Nanobody design against a Microbacterium GIY-YIG nuclease family protein

The target, a GIY-YIG nuclease family protein from Microbacterium: MPYTYMLRCSDGTLYVGSTVDLDRRLAQHQAGEGAAYTKRRRPVELFWAGEFERIDEAFAWEKRLQGWSHAKREAFAAGGLDAVVGWSARQRRLDRAPVDDRDEREETG

The starting binder, a nanobody of 119 residues: QVQLQESGGGLVQAGGSLRLSCAASGYIGRIILTGWYRQAPGKEREFVAAITRSGNTNYADSVKGRFTISRDNAKNTVYLQMNSLKPEDTAVYYCAALDVRIGGSQRYWGQGTQVTVSS

Predicted structure:
Amino acid sequence: MPYTYMLRCSDGTLYVGSTVDLDRRLAQHQAGEGAAYTKRRRPVELFWAGEFERIDEAFAWEKRLQGWSHAKREAFAAGGLDAVVGWSARQRRLDRAPVDDRDEREETG
Amino acid sequence: QVQLQESGGGLVQAGGSLRLSCAASGYIGRIILTGWYRQAPGKEREFVAAITRSGNTNYADSVKGRFTISRDNAKNTVYLQMNSLKPEDTAVYYCAALDVRIGGSQRYWGQGTQVTVSS
């Protein structure tokens, strides 16, 4: 079963990936055999996951989530697609908190 | 809907042991991970331990070697064996389960059980 997933890292950041075997991939991340990013930020916690019928669908979602800000990833994990509909317009109306004006450019992978 | 019920908390002296239980009921067939978190007064909730459906375990560094998480699938119950308890382990312990479906997941929480380690 293909999955897209997010790991909460020890520094509070979210790592995004996709896999056909979530249990094996999570074990790899915990052993420091997953990615350089997560190896340095262990322990990691499975924060969110979604099942998909095809691996290319899960991969497309991985790339989409990697393009989002951490705040948008958090909102999506908590409230699904409904929480992120109109996200950019809402952030402009809220006169963006002093996180930075680079939020439209701060998407990390 | 998933319901989680913790039990096994209490008062214990430093160096002692407790076993916490988390019984799951409801639509539990989509739970892929169950874990324990704890929250001491004035602190944020912190991760303690988790076990996946396949039995893979993960621990916070502060409890590694002292705490053991395990599961009894027949009873739909996850256990946290806590040995060599210290006063800094004093907290409310919460069971949490991650329910994964097409396109997303939902985390469920129990109501918590108090663990107090004296002296």
């Amino acid at each position: 079963m293909p999955y897209t997933y997010m790991l909460r890292c020890s520094d509070g950041t979210l790592y995004v990936g996709s896999t056909v075997d979530l249990d094996r991939r999570l074990a790899q991340h915990q052993a420091g055999e997953g990615a350089a990013y997560t190896k340095r930020r262990r322990p990691v916690e499975l924060f969110w996951a979604g099942e998909f019928e095809r691996i290319d669908e899960a991969f497309a979602w991985e790339k989409r989530l990697q393009g989002w800000s951490h705040a948008k990833r958090e909102a999506f994990a908590a409230g699904g697609l409904d929480a992120v509909v109109g996200w950019s317009a809402r952030q402009r109306r809220l006169d963006r908190a002093p996180v930075d004006d680079r939020d439209e450019r701060e998407e990390t992978g | 809907q998933v319901q989680l019920q913790e039990s096994g908390g209490g008062l214990v002296q430093a160096g002692g042991s407790l076993r916490l239980s988390c019984a799951a009921s409801g639509y539990i067939g989509r739970i892929i991970l169950t874990g324990w978190y704890r929250q001491a007064p004035g602190k944020e909730r912190e991760f303690v331990a988790a076990i996946t459906r396949s039995g893979n375990t993960n621990y916070a560094d502060s409890v590694k070697g002292r705490f053991t998480i395990s599961r009894d699938n027949a009873k739909n119950t996850v256990y946290l064996q806590m040995n060599s308890l210290k006063p800094e382990d004093t907290a409310v312990y919460y069971c949490a389960a991650l329910d994964v479906r097409i396109g997303g997941s939902q985390r469920y929480w129990g109501q918590g059980t108090q663990v107090t380690v004296s002296s």

The site centers on the target's strand from Glu45 to Glu51 and a helix bearing Asp23 and Gln30. The binder's CDR3 runs along the strand, making backbone hydrogen bonds from Arg101 and Gly103 to target Glu51 and from Ser105 to target Ala49. Binder Ile32, Leu33 and Leu98 gather around target Leu46, framework Tyr37 and Phe47 meet target Glu45, and CDR2 reaches the helix.

Numbering is sequential along each chain and follows no antibody scheme. All structures and binding outcomes here are predictions, with no measurements behind them.

With I102R, predicted binding improves over the starting design. Ile102 in CDR3 rests against target Glu51, whereas arginine forms a salt bridge with target Glu57. A positive side chain probably suits this acidic patch better than a hydrocarbon, and the variant becomes the running best.

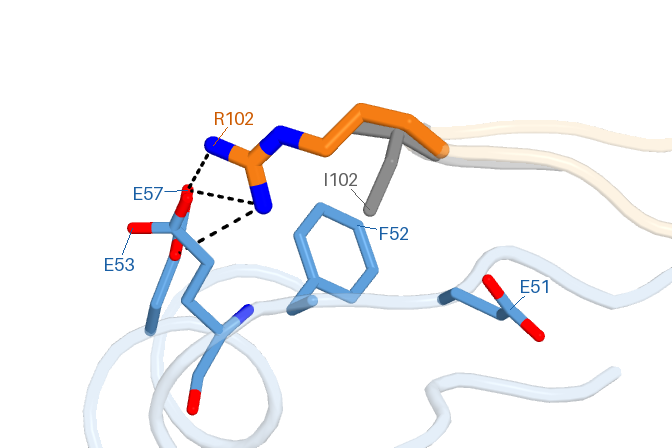
I102R near target Glu51, Glu53 and Glu57, with the old side chain gray, the new one orange and target residues blue. Dashes in these pictures mark polar contacts in a single prediction; the text follows the consensus of the predictions, so the two can differ.

The model's output for R102G is greatly impaired binding. Glycine gives up the salt bridge and only grazes target Glu51. Binder Val100 also loses target Tyr3, Ala49 and Gly50, suggesting that the effect spreads along the loop. Arg102 stays.

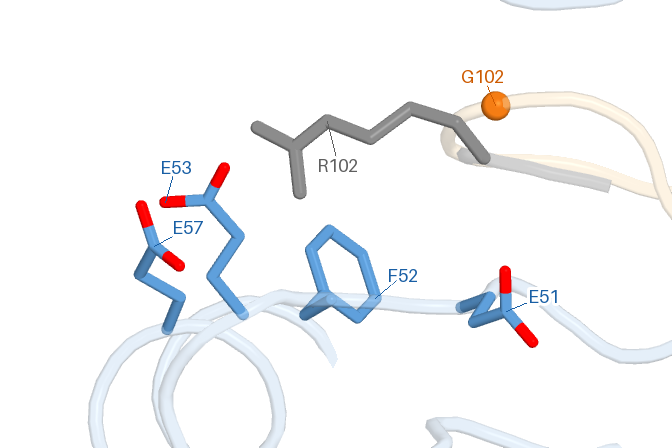
R102G near target Glu51, Glu53 and Glu57.

Applied to the running best, S105L strongly disfavors predicted binding. Ser105 in CDR3 hydrogen-bonds to the backbone of target Ala49 through both its own backbone and its hydroxyl. Leucine has no hydroxyl and may be too large here, but the variant cannot be placed reliably on the target, so its contacts are unknown. Serine is kept.

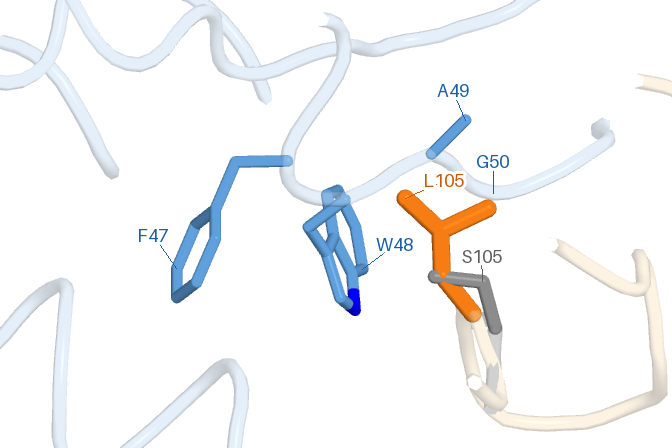
S105L laid onto the earlier design's pose, beside target Trp48, Ala49 and Gly50.

Carrying T57D+L98I+R101K, the binder is expected to bind much less readily. Position 57 in CDR2 loses a marginal contact with target Gln30, while Ile98 in CDR3 still meets target Leu46. Lys101 lacks the backbone bond to target Glu51, and binder Val100 leaves target Ala49 and Gly50. A loosened CDR3 is a plausible cause, though no single replacement can be blamed. None is kept.

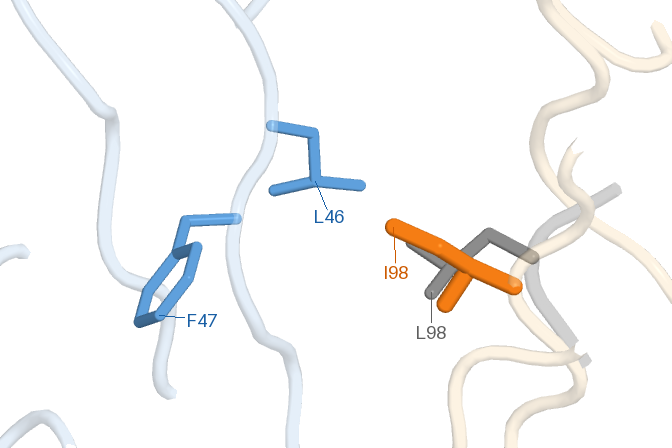
L98I beside target Leu46 and Phe47.

With R102N, computed binding weakens sharply. Asparagine makes no lasting target contact, and binder Val100 loses the same partners as it does with glycine. New polar contacts from binder Thr52 and Arg107 do not compensate. Arginine stays, its length and charge apparently hard to replace.

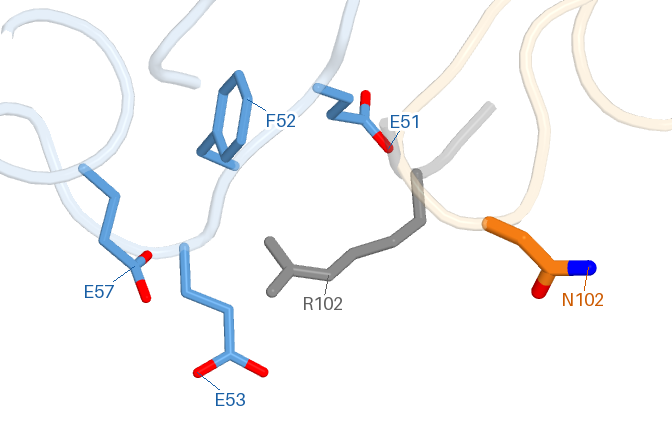
R102N near target Glu51, Glu53 and Glu57.

The prediction for I32F is improved binding. Ile32 in CDR1 reaches only target Leu46, while phenylalanine also lies against Leu22 and Asp23 of the target helix. Binder Thr52 gains a hydrogen bond to that aspartate. The larger ring seems to span the space between helix and strand, and it joins the running best.

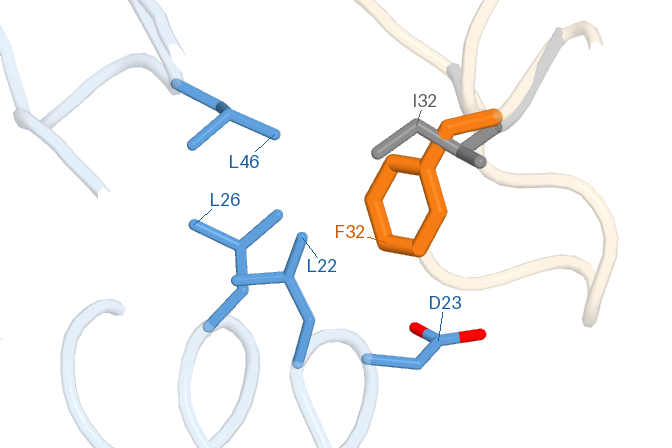
I32F among target Leu22, Asp23, Leu26 and Leu46.

Applied together, S54G+R101Y+Q106T favor binding in the model. Gly54 in CDR2 gives up serine's hydrogen bond to target Asp23. In CDR3, Tyr101 keeps the backbone bond to target Glu51, and position 106 has no stable target contact before or after. Binder Arg102 now rests against target Glu53, which may help, but the gain cannot be assigned to one replacement. All three are carried forward.

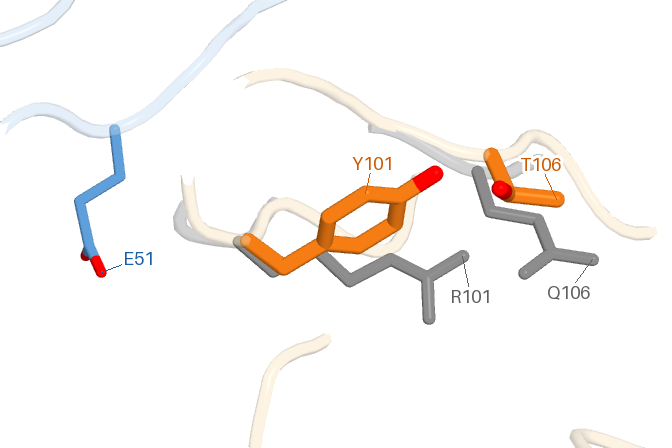
R101Y+Q106T with target Glu51.

Given S105I, the binder is predicted to bind far less readily. Serine's hydroxyl bond to target Ala49 is no longer possible and, as with leucine, no dependable arrangement of the complex emerges. A bulky side chain appears to fit poorly this close to the strand, and Ser105 stays.

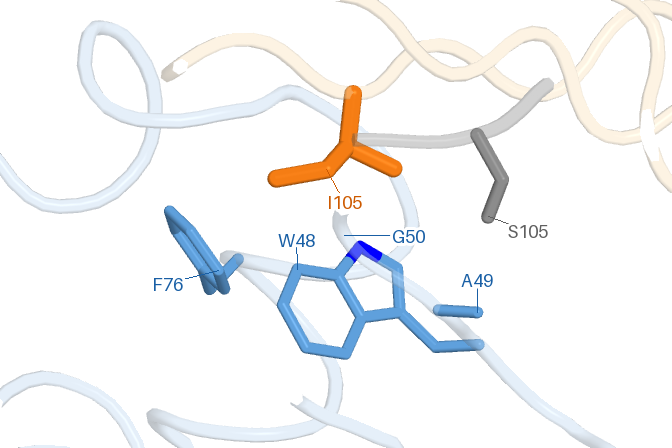
S105I near target Trp48, Ala49, Gly50 and Phe76.

With N58Q, predicted binding holds about steady. Glutamine at this CDR2 position preserves asparagine's contact with target Gln30 and its bond to the backbone of target Val44. It adds a hydrogen bond to Gln30 without clear benefit, so the running best is unchanged.

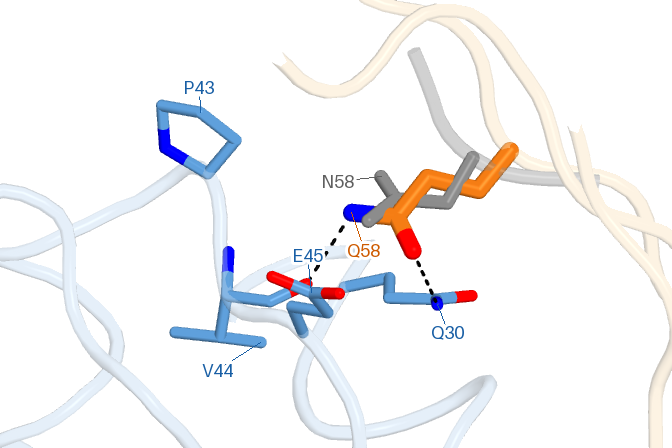
N58Q near target Gln30, Pro43, Val44 and Glu45.

The model's output for N56Y+Y101N+S105I is severely impaired binding. The original residues hydrogen-bond to target Asp23, Glu51 and Ala49 respectively, and the variant's placement is too uncertain to show what survives. S105I is very damaging alone and could account for the result, so this step says little about the other two. All are dropped.

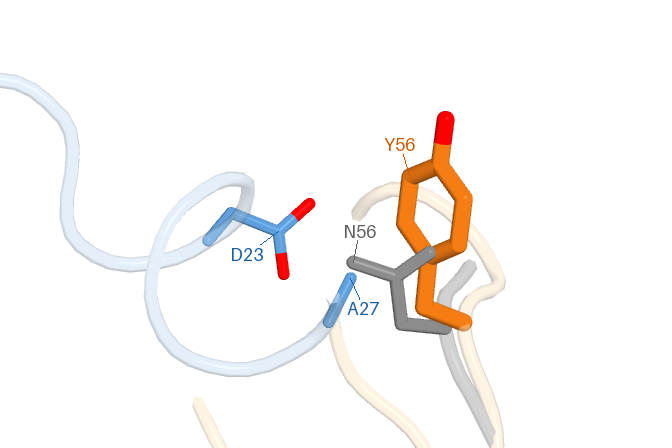
N56Y laid onto the earlier design's pose, near target Asp23 and Ala27.

Applied to the running best, Y59V is roughly neutral for predicted binding. Tyr59 in CDR2 only brushes target Pro43, and valine makes no persistent contact, so there is probably little to lose. Tyrosine remains.

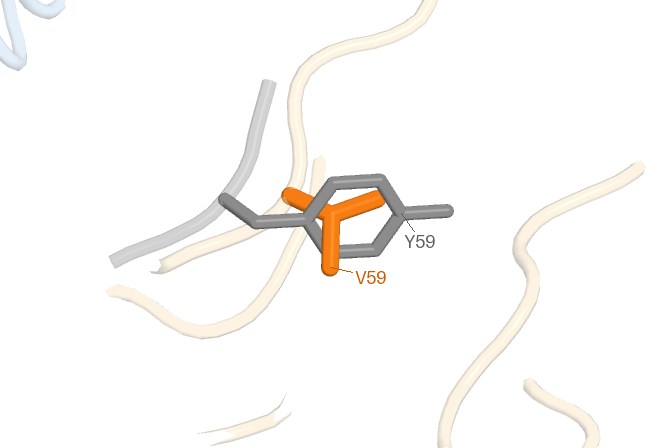
Y59V, with no target residue close enough to be drawn.

Carrying F32I+Y101R+T106E, the binder is expected to bind less readily. Ile32 keeps target Leu46 but loses Leu22 and Asp23. Arg101 retains the backbone bond to target Glu51, and position 106 still has no firm partner. The lost helix contacts may contribute, although the replacements are not separated here. The set is discarded.

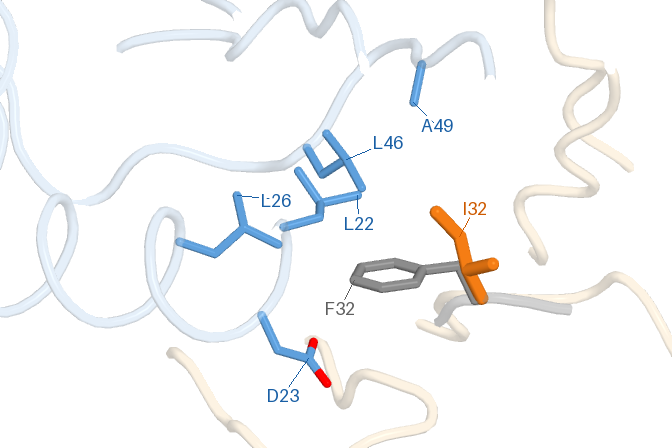
F32I among target Leu22, Asp23, Leu26, Leu46 and Ala49.

With Y101L, modelled binding weakens. Both residues make the same backbone bond to target Glu51, so the position's own contacts do not explain the difference. Neighboring Arg102 no longer lies against target Glu53, which may point to an indirect effect on the loop. Tyr101 is kept.

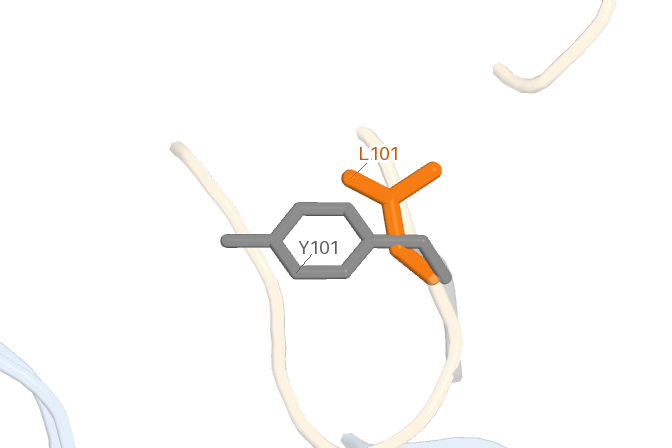
Y101L, with no target residue near enough to appear.

The prediction for G104S is essentially unaltered binding. Gly104 in CDR3 skims the target strand from Trp48 to Glu51, and serine forms a hydrogen bond to target Trp48. A small side chain seems to fit without offering an advantage, and glycine stays.

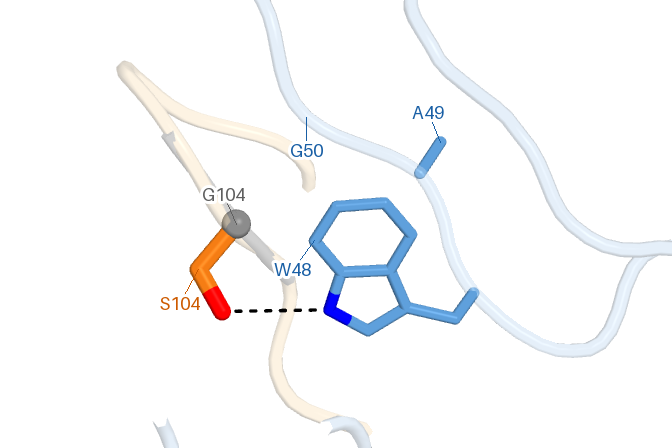
G104S beside target Trp48, Ala49 and Gly50.

Applied to the running best, G104L strongly disfavors computed binding. Leucine reaches a hydrophobic cluster of target Trp48, Phe52, Trp61, Phe76 and Leu81, seemingly a good chemical match. Yet binder Tyr101 loses its backbone bond to target Glu51, and Arg102 trades its packing against target Glu53 for a hydrogen bond to Glu51. Making room for leucine probably shifts the loop at a cost greater than the new contacts repay. It is not kept.

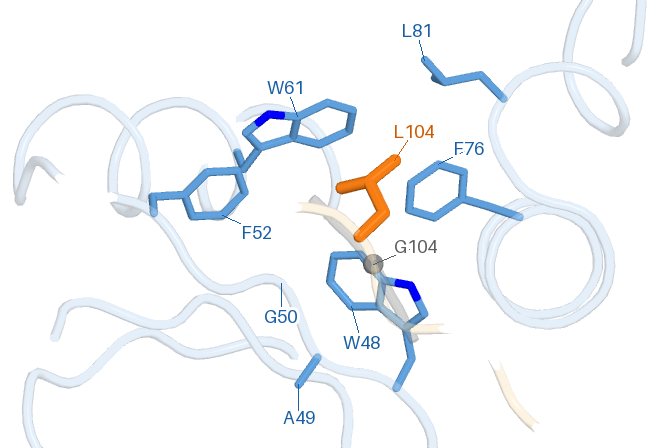
G104L among target Trp48, Phe52, Trp61, Phe76 and Leu81.

Given F32P, the binder is predicted to bind less readily. Proline maintains none of the ring's contacts with target Leu22, Asp23 and Leu46, and it may also constrain the CDR1 backbone unfavorably. Phe32 remains.

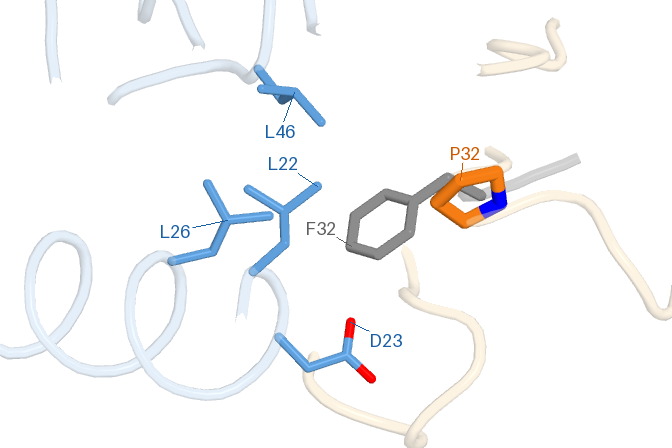
F32P near target Leu22, Asp23, Leu26 and Leu46.

With F32I+L33E+D99E, predicted binding stays about level. Ile32 makes only glancing contacts, Glu33 lies against target Leu46 as leucine does, and position 99 in CDR3 has no consistent partner in either form. Given phenylalanine's earlier advantage over isoleucine, the other replacements may offset its loss, but the contacts do not show how. The running best stands.

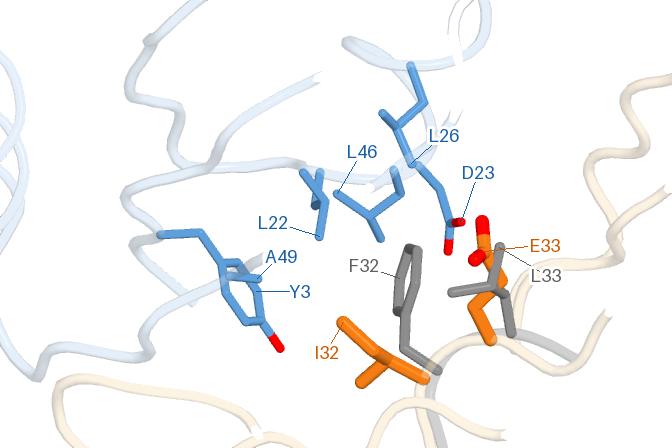
F32I+L33E near target Tyr3, Leu22, Asp23 and Leu46.

The model's output for S105K is greatly impaired binding. Lysine loses serine's bonds to target Ala49 and finds no stable substitute. Binder Gly103 also loses its backbone bond to target Glu51, and Val100 leaves target Ala49, suggesting that the long side chain disrupts pairing with the strand. Serine is retained.

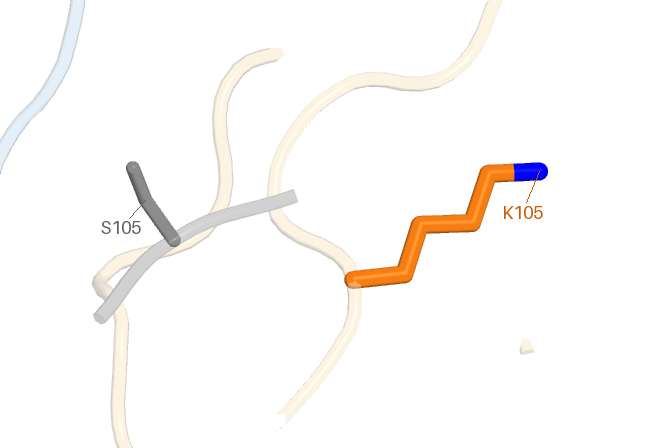
S105K with the old binder laid onto the new pose and no target residue close enough to be drawn.

Applied to the running best, F32K is about neutral for predicted binding. Lysine gives up the ring's contacts and only grazes target Tyr3, while binder Leu98 picks up target Trp48 and Arg102 stops resting against target Glu53. These contacts do not explain why lysine is tolerated. The replacement is not carried forward.

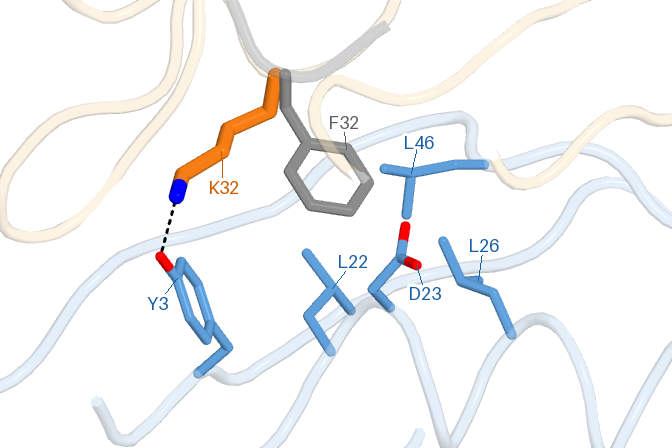
F32K near target Tyr3, Leu22, Asp23 and Leu46.

The best design overall carries I32F+S54G+R101Y+I102R+Q106T. It is predicted to bind far better than the start, and its interface is modelled with confidence.

Its sequence: QVQLQESGGGLVQAGGSLRLSCAASGYIGRIFLTGWYRQAPGKEREFVAAITRGGNTNYADSVKGRFTISRDNAKNTVYLQMNSLKPEDTAVYYCAALDVYRGGSTRYWGQGTQVTVSS

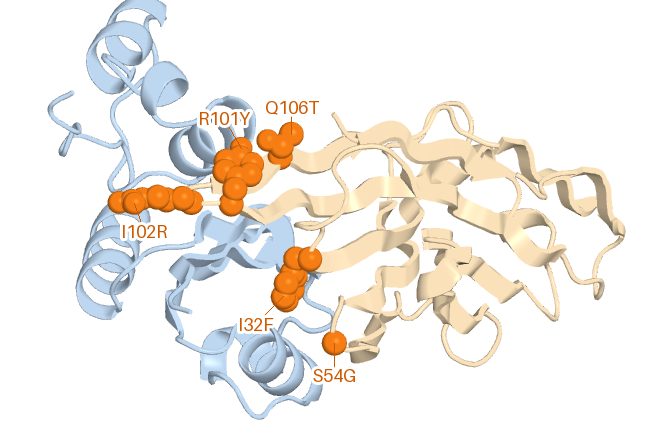
The whole final complex, with the target pale blue, the binder pale orange and side chains that differ from the start as orange spheres.

The predictions favor a binder whose CDR3 pairs closely with the target strand, with backbone bonds from positions 101 and 103 to target Glu51 and from 105 to target Ala49. Binder position 105 does best with serine, which is small and adds a hydroxyl bond, and 104 accepts glycine or serine. Position 102 favors arginine, long and positive enough to reach the acidic patch; its salt bridge is with target Glu57 at first and Glu53 in the final design. At 101, tyrosine fares better than leucine.

Around target Leu46, the favored design places Phe32, Leu33 and Leu98, with the aromatic ring also reaching the helix. That preference is looser, since lysine at 32 does about as well. Polar Thr52, Asn56 and Asn58 of the binder engage target Asp23 and Gln30, and framework Tyr37 and Phe47 cover target Glu45, while glutamine at binder position 58 or valine at 59 makes little difference.

The predictions argue against bulky side chains at binder positions 104 and 105, short neutral residues at 102 and proline at 32. They favor preserving CDR3's fit along the strand over adding contacts that disturb it.